Student: The target is a DUF3791 domain-containing protein from Coriobacteriia: MTERTAREIDFSVFLIHRVAESWRKTPSETFRLLDDANIVSEYIVPFYDVLHTLGEERLVNDITELAKKRGVTL

The starting binder is a nanobody: QVQLQESGGGLVQPGGSLRLSCAASGFTIGEHSMYWVRQAPEKGLEWVSTIEKGGGRAYYKDSVKGRFTVSRDNAKNTLYLQMNSLKPEDAAQYYCAAFFPTGDDLYFYRGQGTQVTVSS

Computed backbone of the complex, before any changes:
Amino acid sequence: MTERTAREIDFSVFLIHRVAESWRKTPSETFRLLDDANIVSEYIVPFYDVLHTLGEERLVNDITELAKKRGVTL
Amino acid sequence: QVQLQESGGGLVQPGGSLRLSCAASGFTIGEHSMYWVRQAPEKGLEWVSTIEKGGGRAYYKDSVKGRFTVSRDNAKNTLYLQMNSLKPEDAAQYYCAAFFPTGDDLYFYRGQGTQVTVSS
């Protein structure tokens, strides 16, 4: 099992990387799109307690649908 | 080099107040959404508060809403957390943090933290 450090990778960064893979974009580009749509600040970070209990594939799909609703062009 | 330095923690009685500071260097604090997170012993990181970049819209975990106020002073490049009506459950190491898109990568960086202890 690959060990992750809490300082460099936390759940929000991990999730954004997985979204970036799904969108075939860089993590930095993906973060800017999500942050400009207020998804990082309103959804990803505040709801960590619930989100980390959900399946990764579901989370990526939900974030993608929310981003589309908020006008992000993929 | 990006640095975040938290201060202002200490020992306080229930119902008391503390003001935490987070001095930032190596970046302009107003250009990033800034976060307060905390960690009690044997627990994971818990989100406490956010102040968005730009206009500074603020969000709070329900359990601290009405008691805590996040703010920043862009001239001093410093983030604050005013904590009132403190409870034993607020005792934790408090960190300020932000996301840093660097090149093609993304990092979530936090300082070393400052300890808040609430004695009964």
């Amino acid at each position: 099992m690959t060990e992750r450090t809490a300082r460099e990778i936390d759940f929000s960064v991990f999730l954004i990387h997985r979204v970036a893979e799904s969108w075939r974009k860089t993590p930095s580009e993906t973060f800017r799109l999500l942050d400009d749509a207020n998804i990082v600040s309103e959804y990803i970070v505040p709801f960590y307690d619930v989100l980390h209990t959900l399946g990764e594939e579901r989370l990526v799909n939900d974030i993608t649908e929310l981003a589309k609703k908020r006008g992000v062009t993929l | 080099q990006v640095q975040l330095q938290e201060s202002g923690g200490g020992l306080v009685q229930p119902g008391g107040s503390l003001r935490l500071s987070c001095a930032a260097s190596g970046f302009t604090i107003g250009e990033h959404s800034m976060y307060w997170v905390r960690q009690a012993p044997e627990k994971g990181l818990e989100w406490v508060s956010t102040i968005e970049k730009g206009g500074g819209r603020a969000y709070y975990k329900d359990s601290v809403k009405g008691r805590f106020t996040v703010s920043r002073d862009n001239a001093k490049n410093t983030l604050y957390l005013q904590m009132n009506s403190l409870k034993p459950e607020d005792a934790a190491q408090y960190y300020c943090a932000a996301f840093f898109p660097t090149g093609d990568d993304l990092y979530f960086y936090r300082g070393q933290g400052t300890q808040v202890t609430v004695s009964s």

Where do they meet?

Tutor: All structures and binding effects here come from computation, so experiments might show something different. Numbering is sequential along each chain, not by an antibody scheme. The binder's CDR3 covers a hydrophobic target patch including V13, I16 and F31, and reaches target S28. CDR2 faces the target's polar D35, D36, S41 and E42, while framework W47 rests on the target's V45 and P46.

Student: With the start as the working design, what do P101→E and D104→R in CDR3 do?

Tutor: The mutant scores about level, so neither is kept. E101 adds a salt bridge to target R32 and a hydrogen bond to target S28, though binder G103 loses its bond to S28. R104 retains aspartate's backbone bond to S28, which needs no particular side-chain charge.

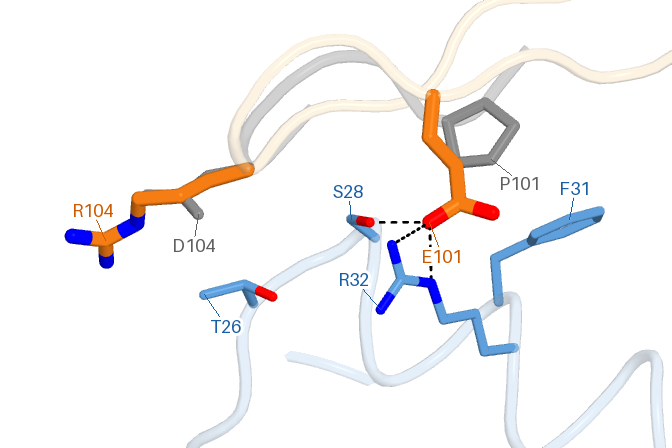
P101→E and D104→R near target T26, S28, F31 and R32, with old side chains gray, new ones orange and target residues blue. The close-ups each come from a single predicted structure, whose polar contacts are dashed; the text goes by what most predictions agree on, which may be fewer bonds.

Student: What about S33→R in CDR1 with Y107→I in CDR3?

Tutor: Predicted binding is essentially unchanged, and the working design stays. Serine only grazes target D35, whereas arginine forms a salt bridge with it and hydrogen-bonds to target N38 and S41. I107 meets target R7, while binder F99 leaves target V13. The added contacts bring no evident gain.

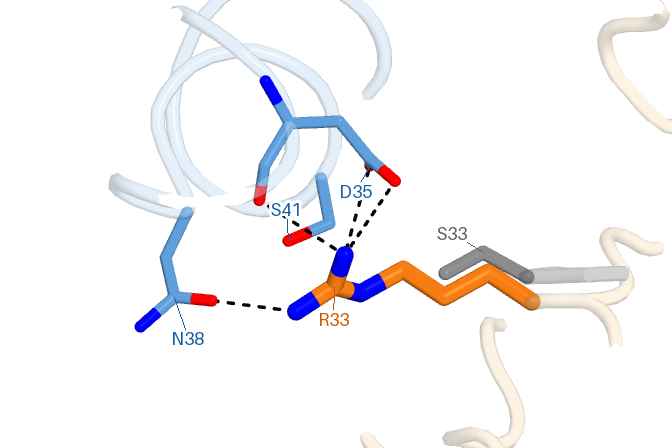
S33→R beside target D35, N38 and S41.

Student: And F99→V with D104→W, both in CDR3?

Tutor: This mutant scores far below the working design and cannot be placed reliably on the target. F99 ordinarily lies against target S12, V13, F31, V40 and V45. Valine may be too small to cover that patch, though the tryptophan could also contribute.

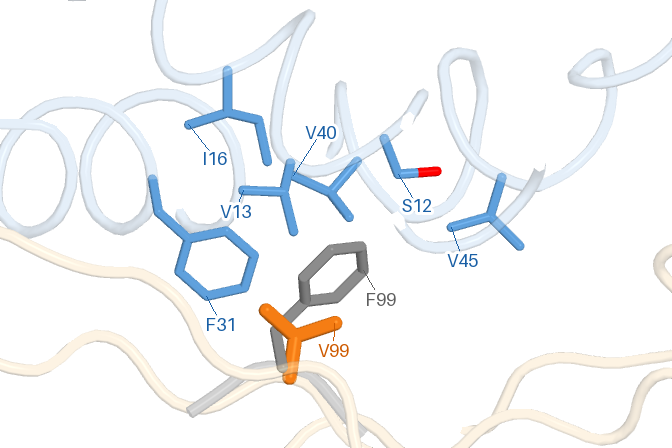
F99→V with target residues including V13, F31 and V45.

Student: How about F99→N with G103→T in the same loop?

Tutor: Predicted binding is far weaker, again without a dependable structure. Polar asparagine presumably suits the hydrophobic patch poorly, and threonine may restrict the backbone through which G103 bonds to target S28. Their effects cannot be separated.

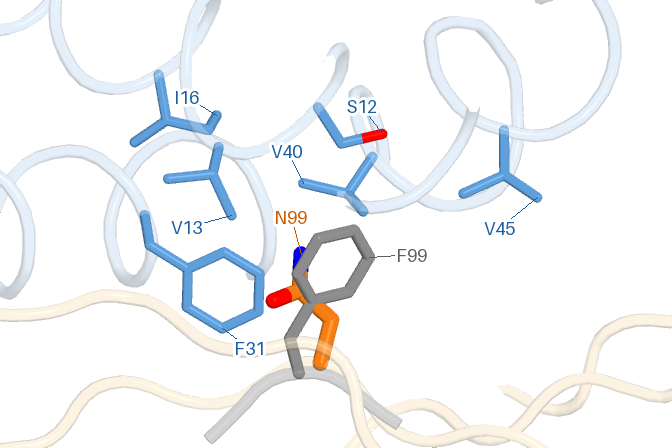
F99→N amid target S12, V13, I16, F31, V40 and V45.

Student: What happens with Y35→N in CDR1 and D104→S?

Tutor: The mutant scores about the same and is set aside. The binder shifts, and N35 only brushes target V45, where tyrosine makes fuller contact. S104 still touches target T26 and bonds to the S28 backbone, suggesting the aspartate is dispensable here.

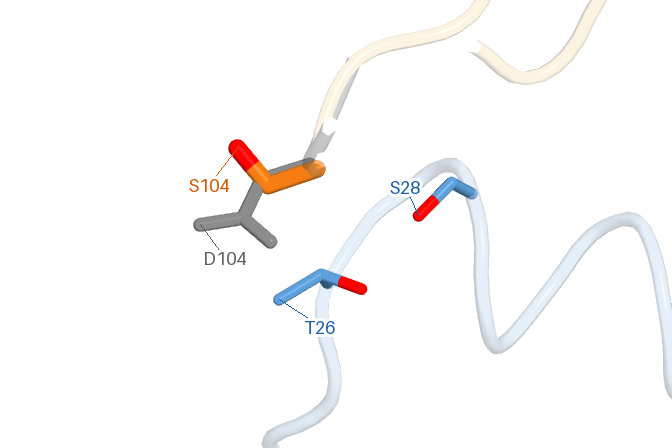
D104→S next to target T26 and S28.

Student: And E52→R in CDR2 with P101→A?

Tutor: This mutant is predicted to bind better and becomes the working design. E52 hydrogen-bonds to target S41 but sits near the similarly negative E42. Arginine keeps that bond, adds one to target N38 and forms a salt bridge with target D35. A101 retains target S28 but gives up proline's contacts with F31 and R32. Relieving charge repulsion plausibly helps, although neither edit is isolated.

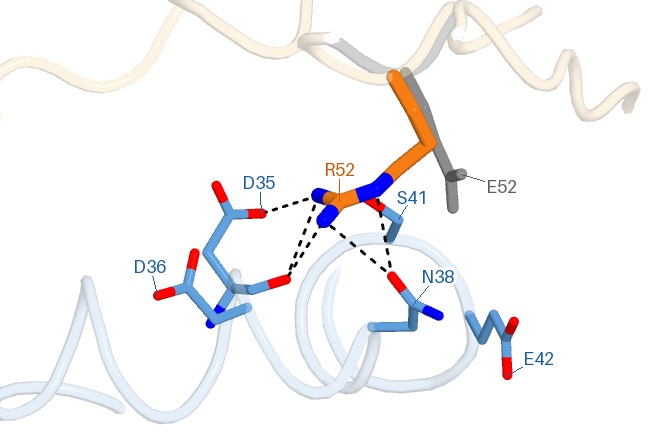
E52→R among target D35, D36, N38, S41 and E42.

Student: What do T102→N and Y107→V do in CDR3?

Tutor: Predicted binding is stronger, so both carry forward. Position 102 has no lasting target contact before or after, and valine drops tyrosine's faint touch on target V13. The binder resettles, bringing its Y59 against target S41 and its F99 away from target V40 and V45. These contacts don't explain the gain.

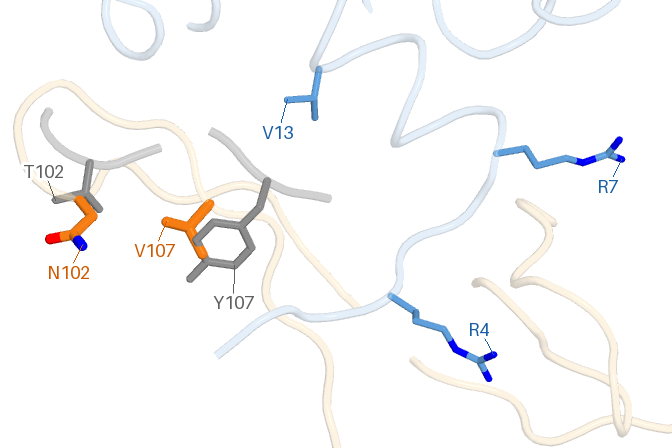
Y107→V and T102→N with target R4, R7 and V13.

Student: What about R52→N alone?

Tutor: It scores above the working design and replaces it. Asparagine gives up arginine's contacts with target D35 but keeps the hydrogen bonds to N38 and S41, while binder K53 now lies against D35. A compact amide may serve this polar spot while leaving room for the neighboring lysine.

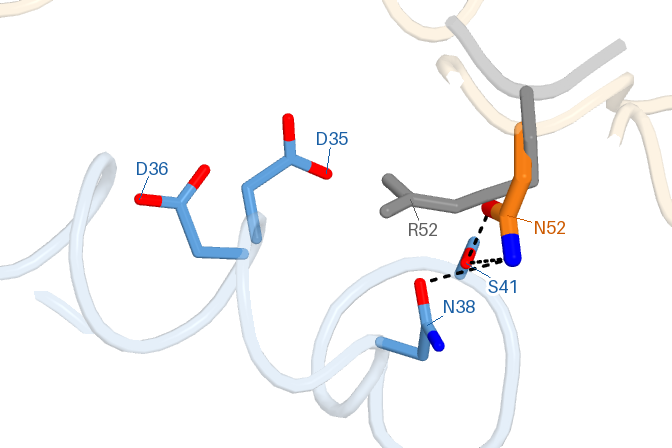
R52→N facing target D35, D36, N38 and S41.

Student: And K53→Y, next door in CDR2?

Tutor: The mutant is predicted to bind far worse, so lysine stays. Tyrosine still touches target D35 and D36 and hydrogen-bonds to D36, but lysine's salt bridges to both disappear. As a lone edit, this suggests that the acidic pair favors positive charge over mere contact.

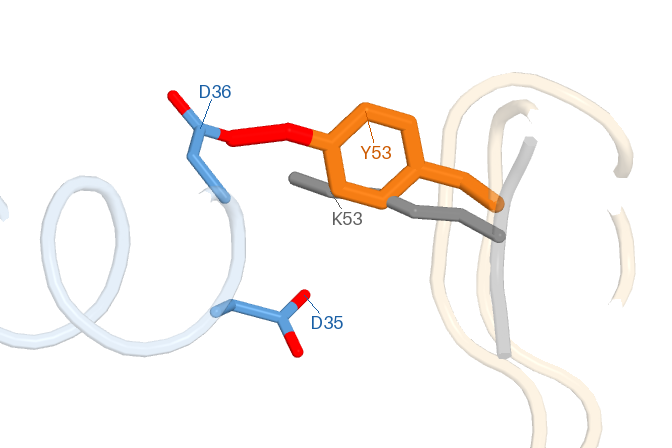
K53→Y beside target D35 and D36.

Student: How does S33→M fare with L106→V in CDR3?

Tutor: The pair scores far below the working design. Methionine loses serine's hydrogen bond to target D35. Valine keeps target F31 but touches P27 in place of I16. The binder also shifts, drawing its framework L45 away from target R4 and A6. Either edit could be responsible.

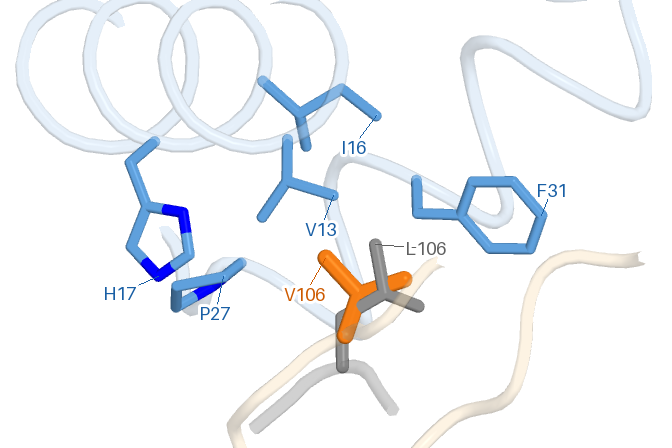
L106→V with target residues including I16, P27 and F31.

Student: And K53→N with F99→M?

Tutor: Predicted binding is much weaker, and no trustworthy placement emerges. Asparagine lacks the charge that pairs with target D35 and D36, and methionine lacks the flat ring that now covers target I9, V13 and F31. Both losses may matter.

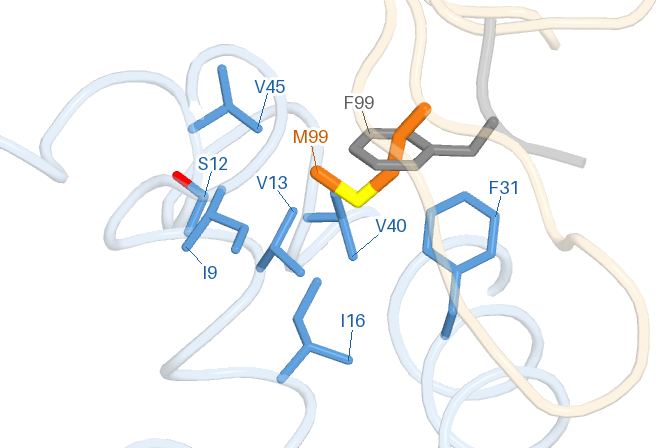
F99→M with target residues including I9, V13 and F31.

Student: What about N52→Y with D104→S?

Tutor: This mutant scores far below the working design, with its position on the target uncertain. Since an earlier mutant tolerates S104, suspicion falls on tyrosine, perhaps too rigid and broad to reproduce asparagine's bonds to target N38 and S41. That earlier background differs, however.

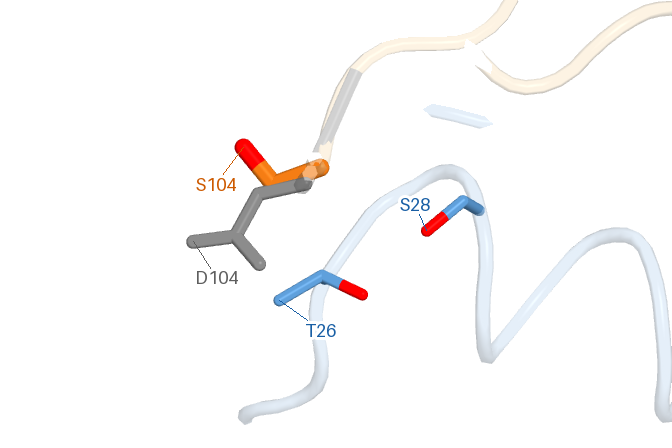
D104→S alongside target T26 and S28.

Student: And N52→S with F108→W in CDR3?

Tutor: The mutant is predicted to bind much worse. Serine, apparently too short, loses the hydrogen bonds to target N38 and S41. Tryptophan keeps phenylalanine's contact with target I9 but trades T5 for V45. The binder moves, and its S33 no longer bonds to target D35. Neither edit can be blamed alone.

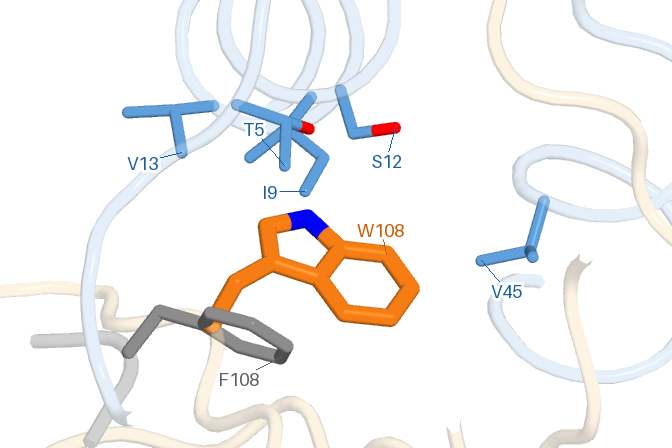
F108→W near target T5, I9, S12, V13 and V45.

Student: What do G103→N and F108→G do?

Tutor: They score far below the working design. N103 preserves the backbone bond to target S28, but G108 has no side chain to lay against target T5 and I9. Binder K61 also loses its salt bridge to target E8, and binder D104 loses a bond to S28. The missing ring is a plausible cause, though not an isolated one.

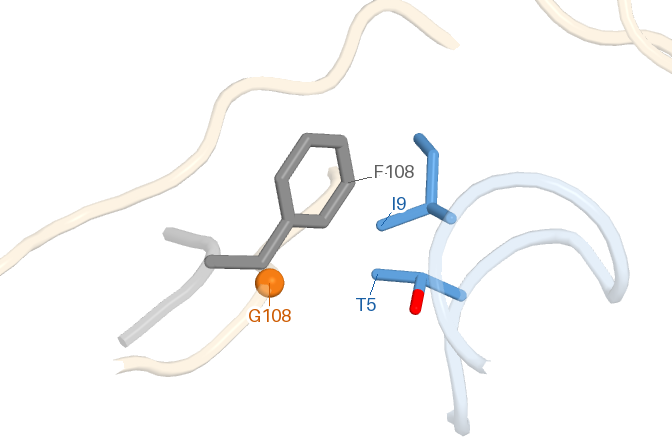
F108→G beside target T5 and I9.

Student: How about N102→E and D105→P in CDR3?

Tutor: Predicted binding is far weaker. Neither position has much target contact before or after, but binder D104, between them, loses target T26 and its backbone-to-backbone bond with S28. Binder R57 also loses its salt bridge to target E42. Proline may distort the loop, and new contacts from binder A101 apparently don't compensate.

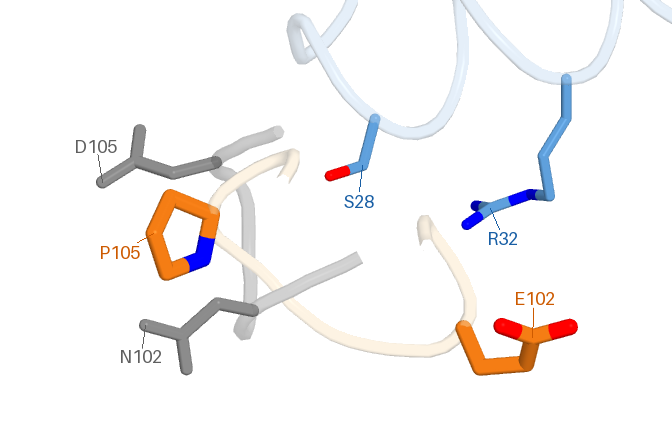
D105→P and N102→E near target S28 and R32.

Student: And L106→V with F108→Y?

Tutor: This mutant scores far below the working design. Valine holds target F31 but loses I16, while tyrosine leaves target T5 and I9 and merely skims V13 as the binder shifts. Its added hydroxyl may fit this largely nonpolar surface poorly.

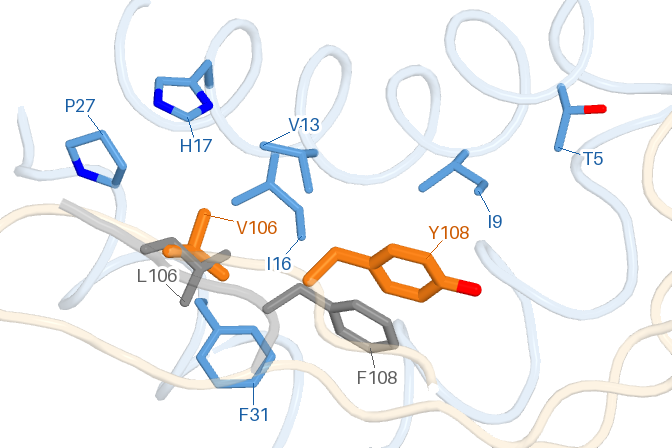
L106→V and F108→Y with target residues including T5, I9, I16 and F31.

Student: What does L106→V do by itself?

Tutor: Predicted binding is weaker, so leucine stays. The shorter valine again keeps target F31 without reaching I16, which probably accounts for some of the decline. Contacts elsewhere change too, with binder N52 trading target N38 for E42. The drop is smaller than in either paired mutant, suggesting that S33→M and F108→Y each add a cost there.

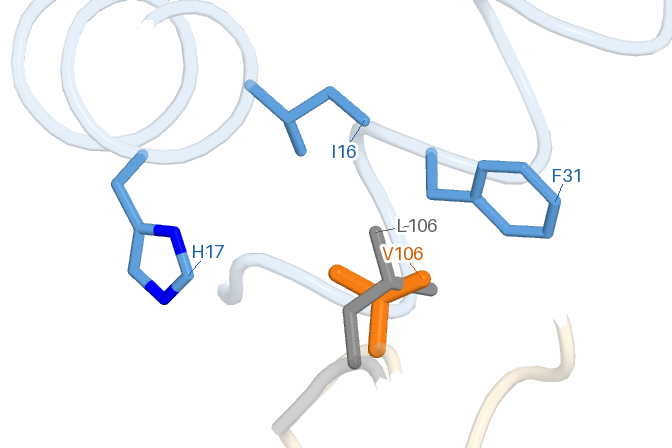
L106→V next to target I16, H17 and F31.

Student: Which design ranks highest overall?

Tutor: The one carrying E52→N, P101→A, T102→N and Y107→V. It scores far above the start, and its interface is confidently modelled: QVQLQESGGGLVQPGGSLRLSCAASGFTIGEHSMYWVRQAPEKGLEWVSTINKGGGRAYYKDSVKGRFTVSRDNAKNTLYLQMNSLKPEDAAQYYCAAFFANGDDLVFYRGQGTQVTVSS

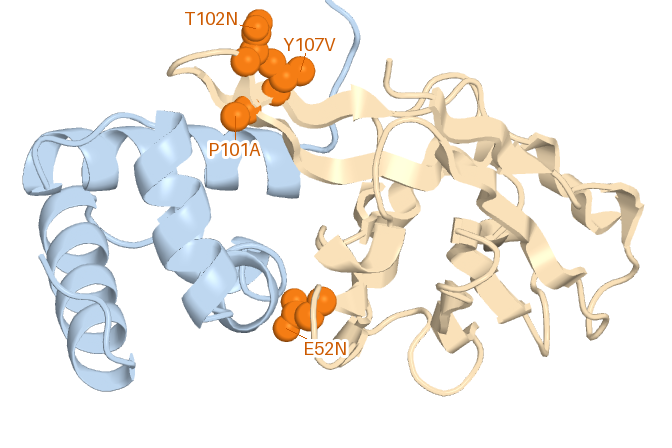
The whole final complex, with the target pale blue, the binder pale orange and side chains that differ from the start as orange spheres.

Student: So what does this target want from a binder?

Tutor: In CDR2, the predictions favor a positive side chain at 53 for target D35 and D36, and a compact amide at 52 for target N38 and S41. In CDR3, they favor leucine at 106, long enough to span target I16 and F31. Single edits support each of these.

Paired edits suggest keeping phenylalanine at 99, against target I9, V13 and F31, and at 108, against target T5 and I9. They also favor a loop shape that presents the backbone of 103 and 104 to target S28, with the side chain at 104 seemingly less important. The predictions argue against shrinking the hydrophobic anchors or neutralizing 53 and, less certainly, against an acid or aromatic ring at 52, a larger ring at 108, or proline at 105.